# Mutating a minibinder against a cyanobacterial DUF2358 protein

The target is a DUF2358 domain-containing protein from Cyanophyceae.

Target sequence: MTKDITDIIDILKADYARFPKDQTLTIYSQDVYFEDPLNRFRGLDRYSRMISTLERFFSEIAMELIAIEQIDHIIHTRWTLRMKSPWPWRSPITIPGTSELTLNQDHLITHHRDRWDCSRWHMVKQFVGFISADP

Starting binder: MTREEFEKELDEIEKIMKEAAAILETDPEAAVEKYAEAFIRLANHEDFGFGIDFSKPENREKLKKELEAAADKYLKMLQ

Backbone model:
Amino acid sequence: MTKDITDIIDILKADYARFPKDQTLTIYSQDVYFEDPLNRFRGLDRYSRMISTLERFFSEIAMELIAIEQIDHIIHTRWTLRMKSPWPWRSPITIPGTSELTLNQDHLITHHRDRWDCSRWHMVKQFVGFISADP
Amino acid sequence: MTREEFEKELDEIEKIMKEAAAILETDPEAAVEKYAEAFIRLANHEDFGFGIDFSKPENREKLKKELEAAADKYLKMLQ
């Protein structure tokens, strides 16, 4: 009963609030395309495995949803992801970013594209660094 | 890959990180090499379009330098 666009936005709000726990995979197509600065792949199972990897190695994971709106068949979100690195120095990681979630006629997400509002090497520095204050 | 194969890969990455932590204080250079390998496995991608291509030596060296700097700061804080 989540075919309605209004329903999917409410589902997304709840999923972001509890990220990475209990993500609602039934709103995604089985062959969903996912990309972010570190990953590009197809397949819902691979998407689920990426989330499991994050849960396994990173800690104190929280996603703050700043904005969500739909324009045509694309849902746009703005968010800030916070977590701690898996290294002994447990550096804080803060990733401000956006998502574009493309829907098909059945209101399933077929494309999930993330962009991060910082350079690739700034991101690497956050992931591996001891302390990063530079956004 | 099967769920079992996936979890074995994560176990292997965790093993590398534990090995690195065990030698970090006595051989930080070797520990950094292991942490670099673990990071690259975690960031694994089949396509080098928008990511950093860690198969290139210059990018691996830059990663190692960042890890070296972080490890040095951490070790100093422990003293």

Nothing here is measured in a lab: the structures and the effect of every mutation are computer predictions.

## Glu14Asp, Asn44Tyr and Tyr74Val

The binder mutant Glu14Asp, Asn44Tyr, Tyr74Val ranks far lower than the starting sequence, our initial working design. Asp14 preserves the salt bridge to target Arg56, and position 44 makes no stable contact either way. In helix 3, Tyr74 lies against target Pro88, Trp89 and Phe130, whereas the shorter valine misses Pro88. Losing the ring is a plausible cause, though it is not tested alone.

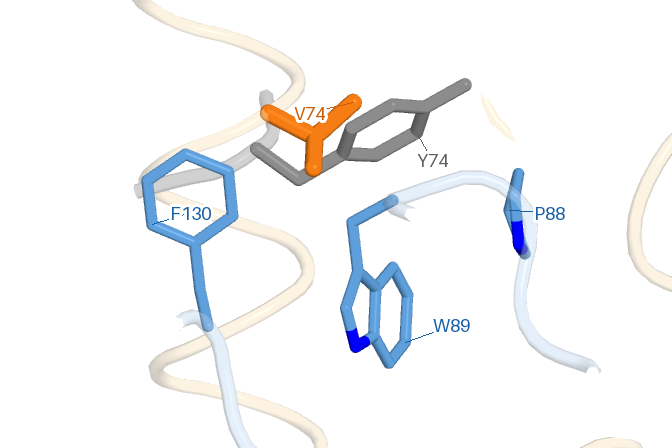
Tyr74Val beside target Pro88, Trp89 and Phe130, with the old side chain gray, the new one orange and target residues blue. Throughout, dashed lines are the polar contacts of just the one model drawn; the text follows the consensus of the predictions, so the two can differ.

## Phe6Tyr and Tyr74Asn

With Phe6Tyr and Tyr74Asn, the modelled interface deteriorates sharply. In helix 1, Tyr6 gives up contact with target Ser52 but hydrogen-bonds to Thr53 and the Arg49 backbone. Small, polar Asn74 retains only target Trp89, again suggesting that this hydrophobic patch needs a large ring.

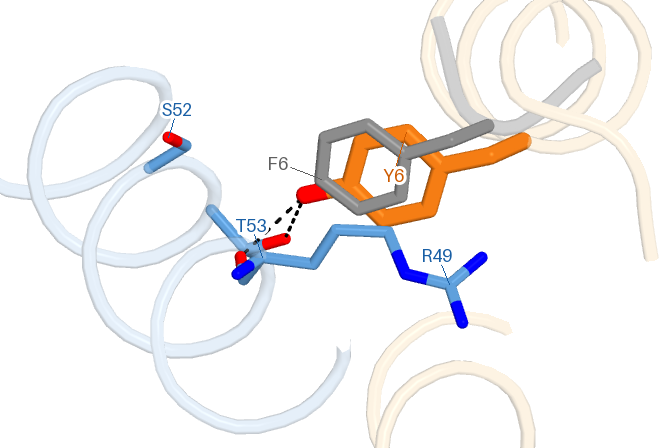
Phe6Tyr with target Arg49, Ser52 and Thr53.

## Phe6Arg, Asp47Lys and Phe50Asn

Combining Phe6Arg, Asp47Lys and Phe50Asn leaves the ranking essentially unchanged, and the working design stays. Arg6 puts a positive charge near target Arg49, which would normally repel it. In the binder's loop, Lys47 finds no lasting partner, while Asn50 makes a backbone hydrogen bond to target Arg120, which Phe50 only grazes. Gains and losses may cancel.

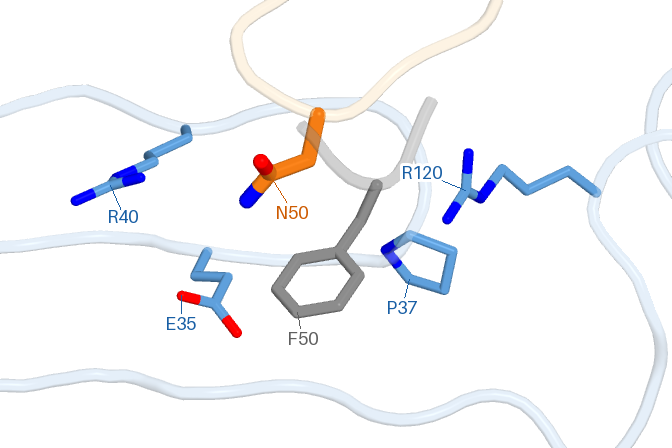
Phe50Asn with target Glu35, Pro37, Arg40 and Arg120.

## Phe48Trp

The predicted effect of Phe48Trp is neutral, so it is not adopted. Phe48 only skims target Arg40, while the larger indole reaches Leu38 and Phe127. Extra hydrophobic contact does not automatically improve a design.

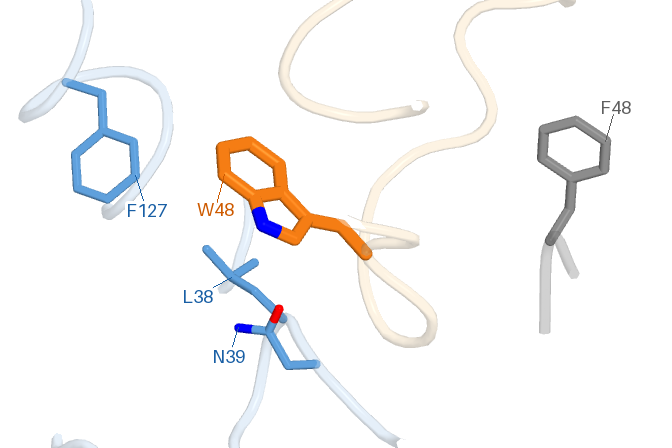
Phe48Trp with target Leu38, Asn39 and Phe127, the old binder superimposed on the new pose.

## Tyr35Lys and Tyr74Val

The pair Tyr35Lys and Tyr74Val is computed to be strongly unfavorable. In the working design, Tyr35 of helix 2 covers target Trp87, Pro88 and Trp89, sharing the last two with binder Tyr74. The mutant cannot be placed reliably on the target, so its contacts are unknown. Removing both rings probably leaves this nonpolar loop without an adequate partner.

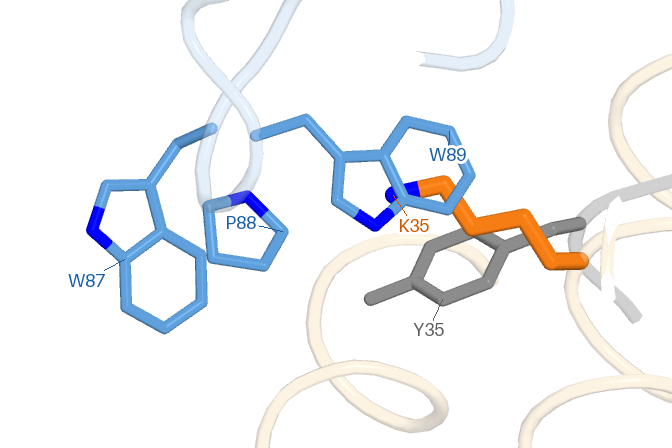
Tyr35Lys with target Trp87, Pro88 and Trp89.

## Glu14Leu and Leu24Ile

The mutant carrying Glu14Leu and Leu24Ile is predicted to bind worse. Leucine at 14 still touches target Phe57 but cannot replace glutamate's salt bridge to Arg56. Ile24 loses a faint contact with target Pro88 and Trp89. The missing charge pair is the likelier cost, although the mutations are not separated.

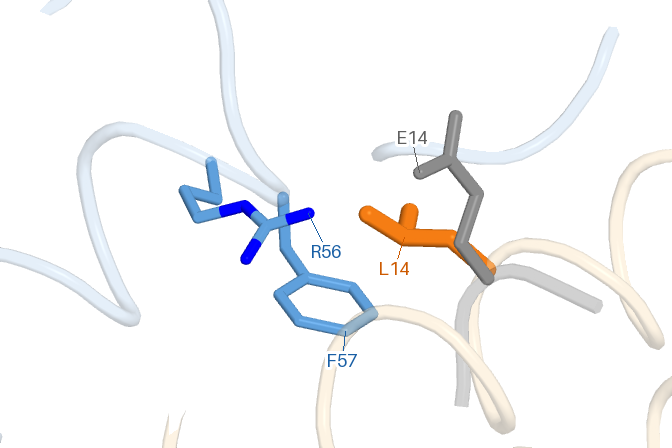
Glu14Leu with target Arg56 and Phe57.

## Ile13Asn and Glu66Ile

Ile13Asn with Glu66Ile ranks about level with the working design and is set aside. Asn13 stays against target Phe57 despite its polarity. In helix 3, Glu66 touches target Lys125, and isoleucine adds Trp121 and Val128, for no net benefit.

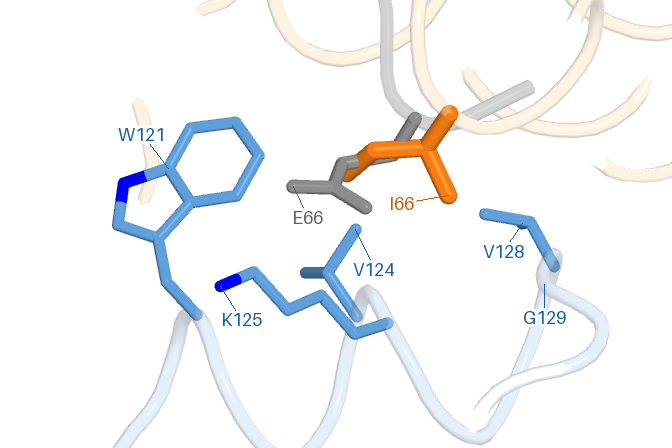
Glu66Ile with target Trp121, Val124, Lys125, Val128 and Gly129.

## Leu24Arg, Asp47Met and Leu67Tyr

Together, Leu24Arg, Asp47Met and Leu67Tyr have a negative predicted effect. Arg24 gains firmer contact with target Pro88, and Met47 reaches Thr53. However, Leu67 sits against both target Trp89 and Val128, while the bulkier tyrosine keeps only Trp89. Binder Phe6 also loses target Arg49 and Ser52, so the cost may be spread over several sites.

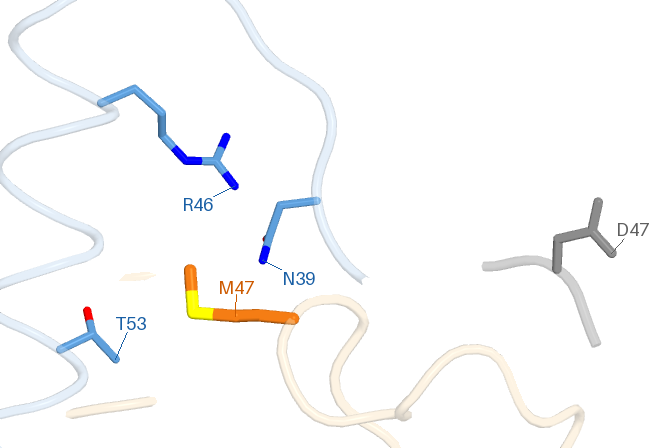
Asp47Met with target Asn39, Arg46 and Thr53, the old binder superimposed on the new pose.

## Ile52Gln

Ile52Gln makes no appreciable difference to the ranking and is not kept. The loop isoleucine rests on target Arg120 and Trp121, whereas glutamine has no consistent partner. These contacts appear dispensable here.

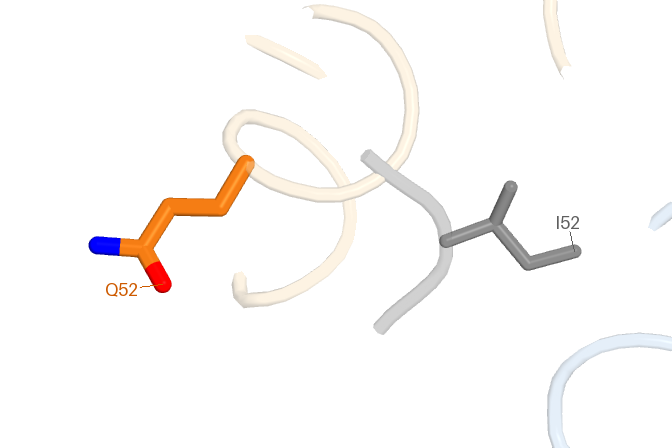
Ile52Gln, the old binder superimposed on the new pose, with no target residue close enough to draw.

## Ile13Val and Lys62Arg

With Ile13Val and Lys62Arg, the modelled interface improves, and this mutant becomes the working design. Both changes are conservative: Val13 still meets target Phe57, and Arg62 still lies against Trp121. Elsewhere, binder Leu24 settles onto target Pro88 and binder Phe50 onto Arg120 and Met123, while binder Met17 loses Phe57. Arginine's flat, charged tip suits a tryptophan ring, but neither mutation can be credited alone.

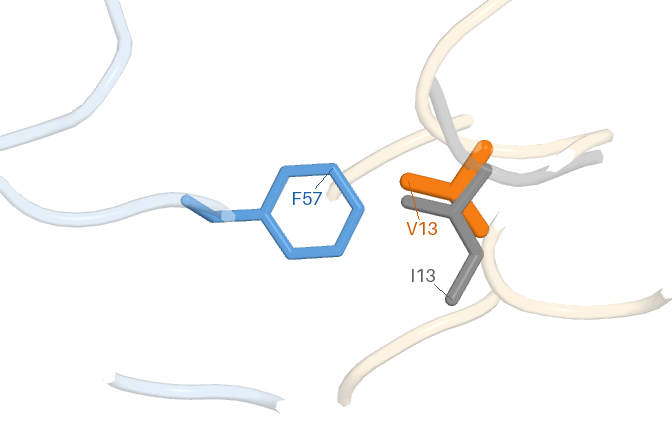
Ile13Val with target Phe57.

## Glu7Asp, Val13Met and Ile52Val

The combination Glu7Asp, Val13Met and Ile52Val ranks far below the new working design. Glu7 forms a salt bridge with target Arg56, which aspartate, one carbon shorter, fails to make. Met13 keeps target Phe57, and Val52 keeps Trp121 but loses Arg120. Since position 52 tolerated glutamine earlier, the lost salt bridge or the longer side chain at 13 is the better suspect.

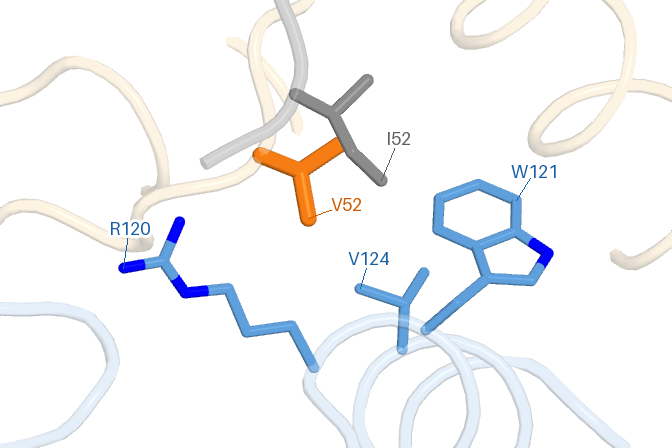
Ile52Val with target Arg120, Trp121 and Val124.

## Phe6Trp

Phe6Trp alone is computed to be unfavorable. Tryptophan stays on target Arg49 and trades Ser52 for a hydrogen bond to Thr53, while binder Leu24 loses target Pro88. Arg6 also lacked the Ser52 contact in a neutral mutant, so that loss is a poor explanation. The rigid double ring may simply fit less well.

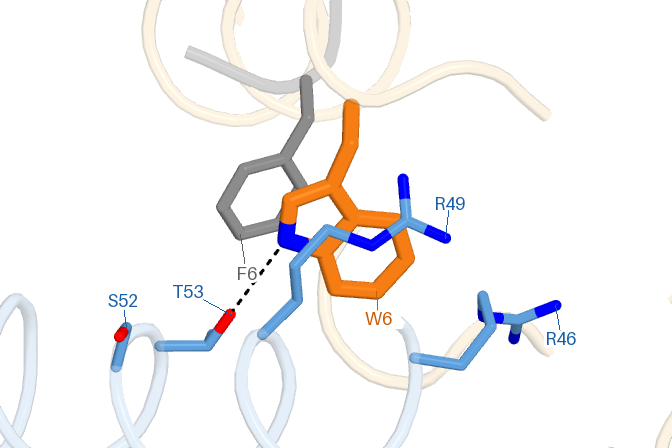
Phe6Trp with target Arg46, Arg49, Ser52 and Thr53.

## Phe39Tyr, Phe50Leu and Tyr74His

Introducing Phe39Tyr, Phe50Leu and Tyr74His has a large negative predicted effect. In helix 2, Tyr39 keeps target Trp87 and Val124 but exchanges Val128 for Phe127. Phe50 now spans target Leu38, Arg120, Met123, Val124 and Phe127, of which leucine retains only Leu38. His74 loses target Phe130. Any of these could contribute, although Phe50 was replaced without net cost earlier, when it made little contact.

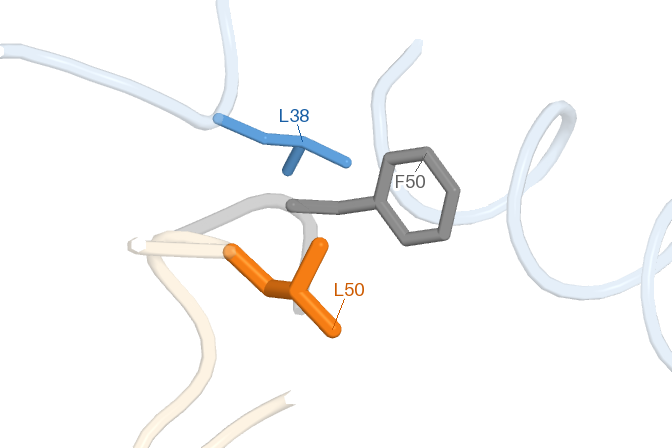
Phe50Leu with target Leu38, the old binder superimposed on the new pose.

## Met17Ile

The single mutant Met17Ile is predicted to bind better and becomes the working design. In helix 1, methionine contacts target Pro86 and Trp87; isoleucine holds both and regains Phe57. A branched, less flexible side chain probably fills the space between these rings more snugly.

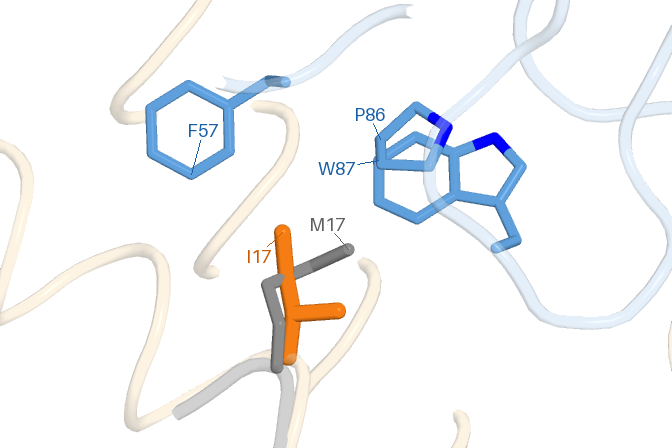
Met17Ile with target Phe57, Pro86 and Trp87.

## Leu63Tyr and Leu67Glu

The modelled interface deteriorates greatly with Leu63Tyr and Leu67Glu. Tyr63 extends its contacts from target Trp121 to Val124 and Val128. Glu67, however, loses target Trp89 and only brushes Trp87 and Val128. A carboxylate is poorly suited to such nonpolar surroundings, and crowding by the new tyrosine may add to the cost.

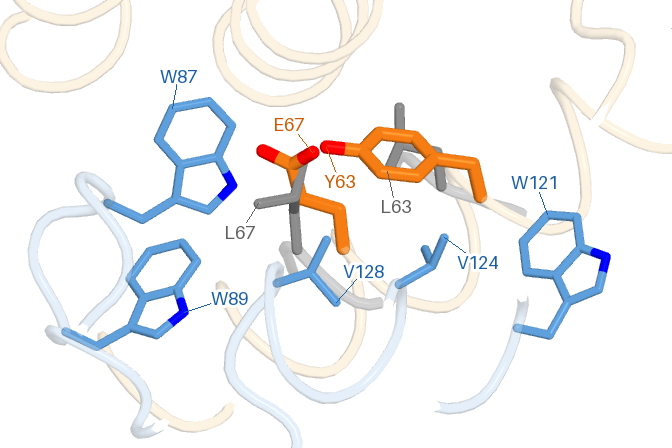
Leu63Tyr and Leu67Glu with target Trp87, Trp89, Trp121, Val124 and Val128.

## Ala21Ser, Asp47Glu and Met77Ala

The mutant with Ala21Ser, Asp47Glu and Met77Ala ranks higher, and all three mutations are carried forward. Ser21 and Ala77 make only glancing contact with target Pro88 and Phe130, respectively. Asp47 hardly reaches the target, but the longer Glu47 forms salt bridges with Arg46 and Arg49 and lies against Phe41 and Met50. Neighboring binder Phe48 shifts from target Leu38 to Thr53 and Leu54. Glu47 is the likeliest source of the gain, though it is not isolated.

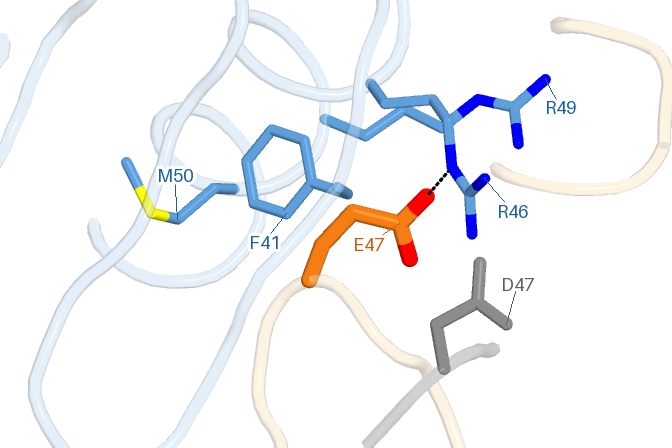
Asp47Glu with target Phe41, Arg46, Arg49 and Met50, the old binder superimposed on the new pose.

## Gly51Trp

Gly51Trp ranks much lower than the working design. Tryptophan keeps the backbone hydrogen bond to target Arg120 and adds contact with Pro37, Ser119 and Arg120, but binder Glu47 loses close contact with target Phe41 and Arg46. The loop may need glycine's small size or backbone freedom.

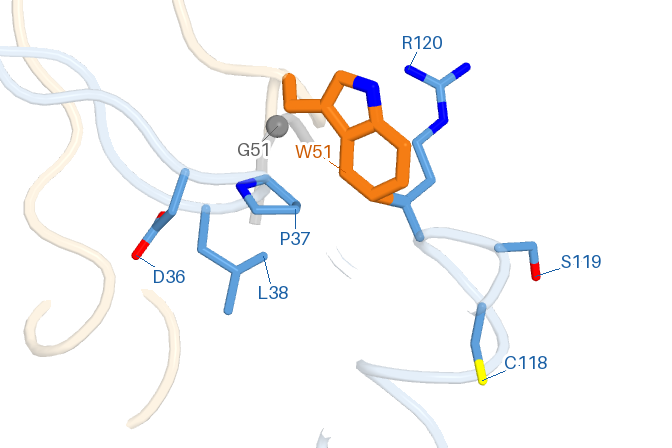
Gly51Trp with target Asp36, Pro37, Leu38, Cys118, Ser119 and Arg120.

## What this target wants from a binder

The best design carries Ile13Val, Met17Ile, Ala21Ser, Asp47Glu, Lys62Arg and Met77Ala. It ranks far above the start, with a confidently predicted interface.

Final binder: MTREEFEKELDEVEKIIKEASAILETDPEAAVEKYAEAFIRLANHEEFGFGIDFSKPENRERLKKELEAAADKYLKALQ

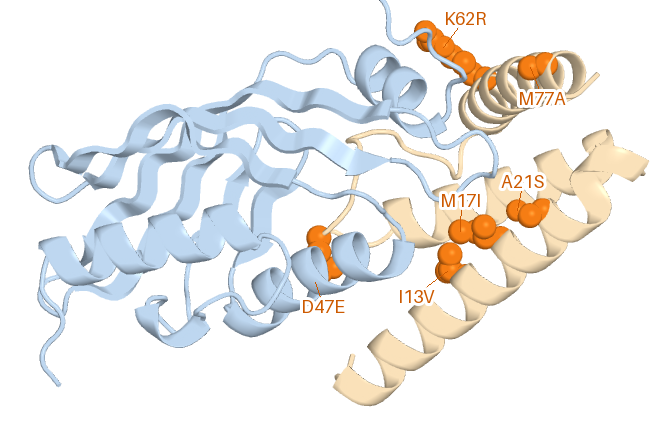
The final complex, with the target pale blue, the binder pale orange and side chains that differ from the start as orange spheres.

The predictions favor a hydrophobic core. Binder Tyr35, Phe39, Leu67 and Tyr74 cover the target's Trp87–Trp89 loop and its Val124–Phe130 stretch, while the branched Val13 and Ile17 meet target Phe57. Every mutant replacing Tyr74 or Leu67 ranks lower, though each carries other mutations too.

Around this core, they favor acids that reach the target's arginines: binder Glu7, Asp11 and Glu14 for Arg56, Glu46 for Arg46, and Glu47 for both Arg46 and Arg49. The best design also sets binder Phe50 against target Leu38 and Phe127, and binder Arg62 against target Trp121.

The predictions argue against small or polar replacements for the core tyrosines, a charge at binder position 67, shortening Glu7 or removing the charge of Glu14. The clearest cases, each tested alone, are tryptophans at binder positions 6 and 51, where phenylalanine and glycine are preferred.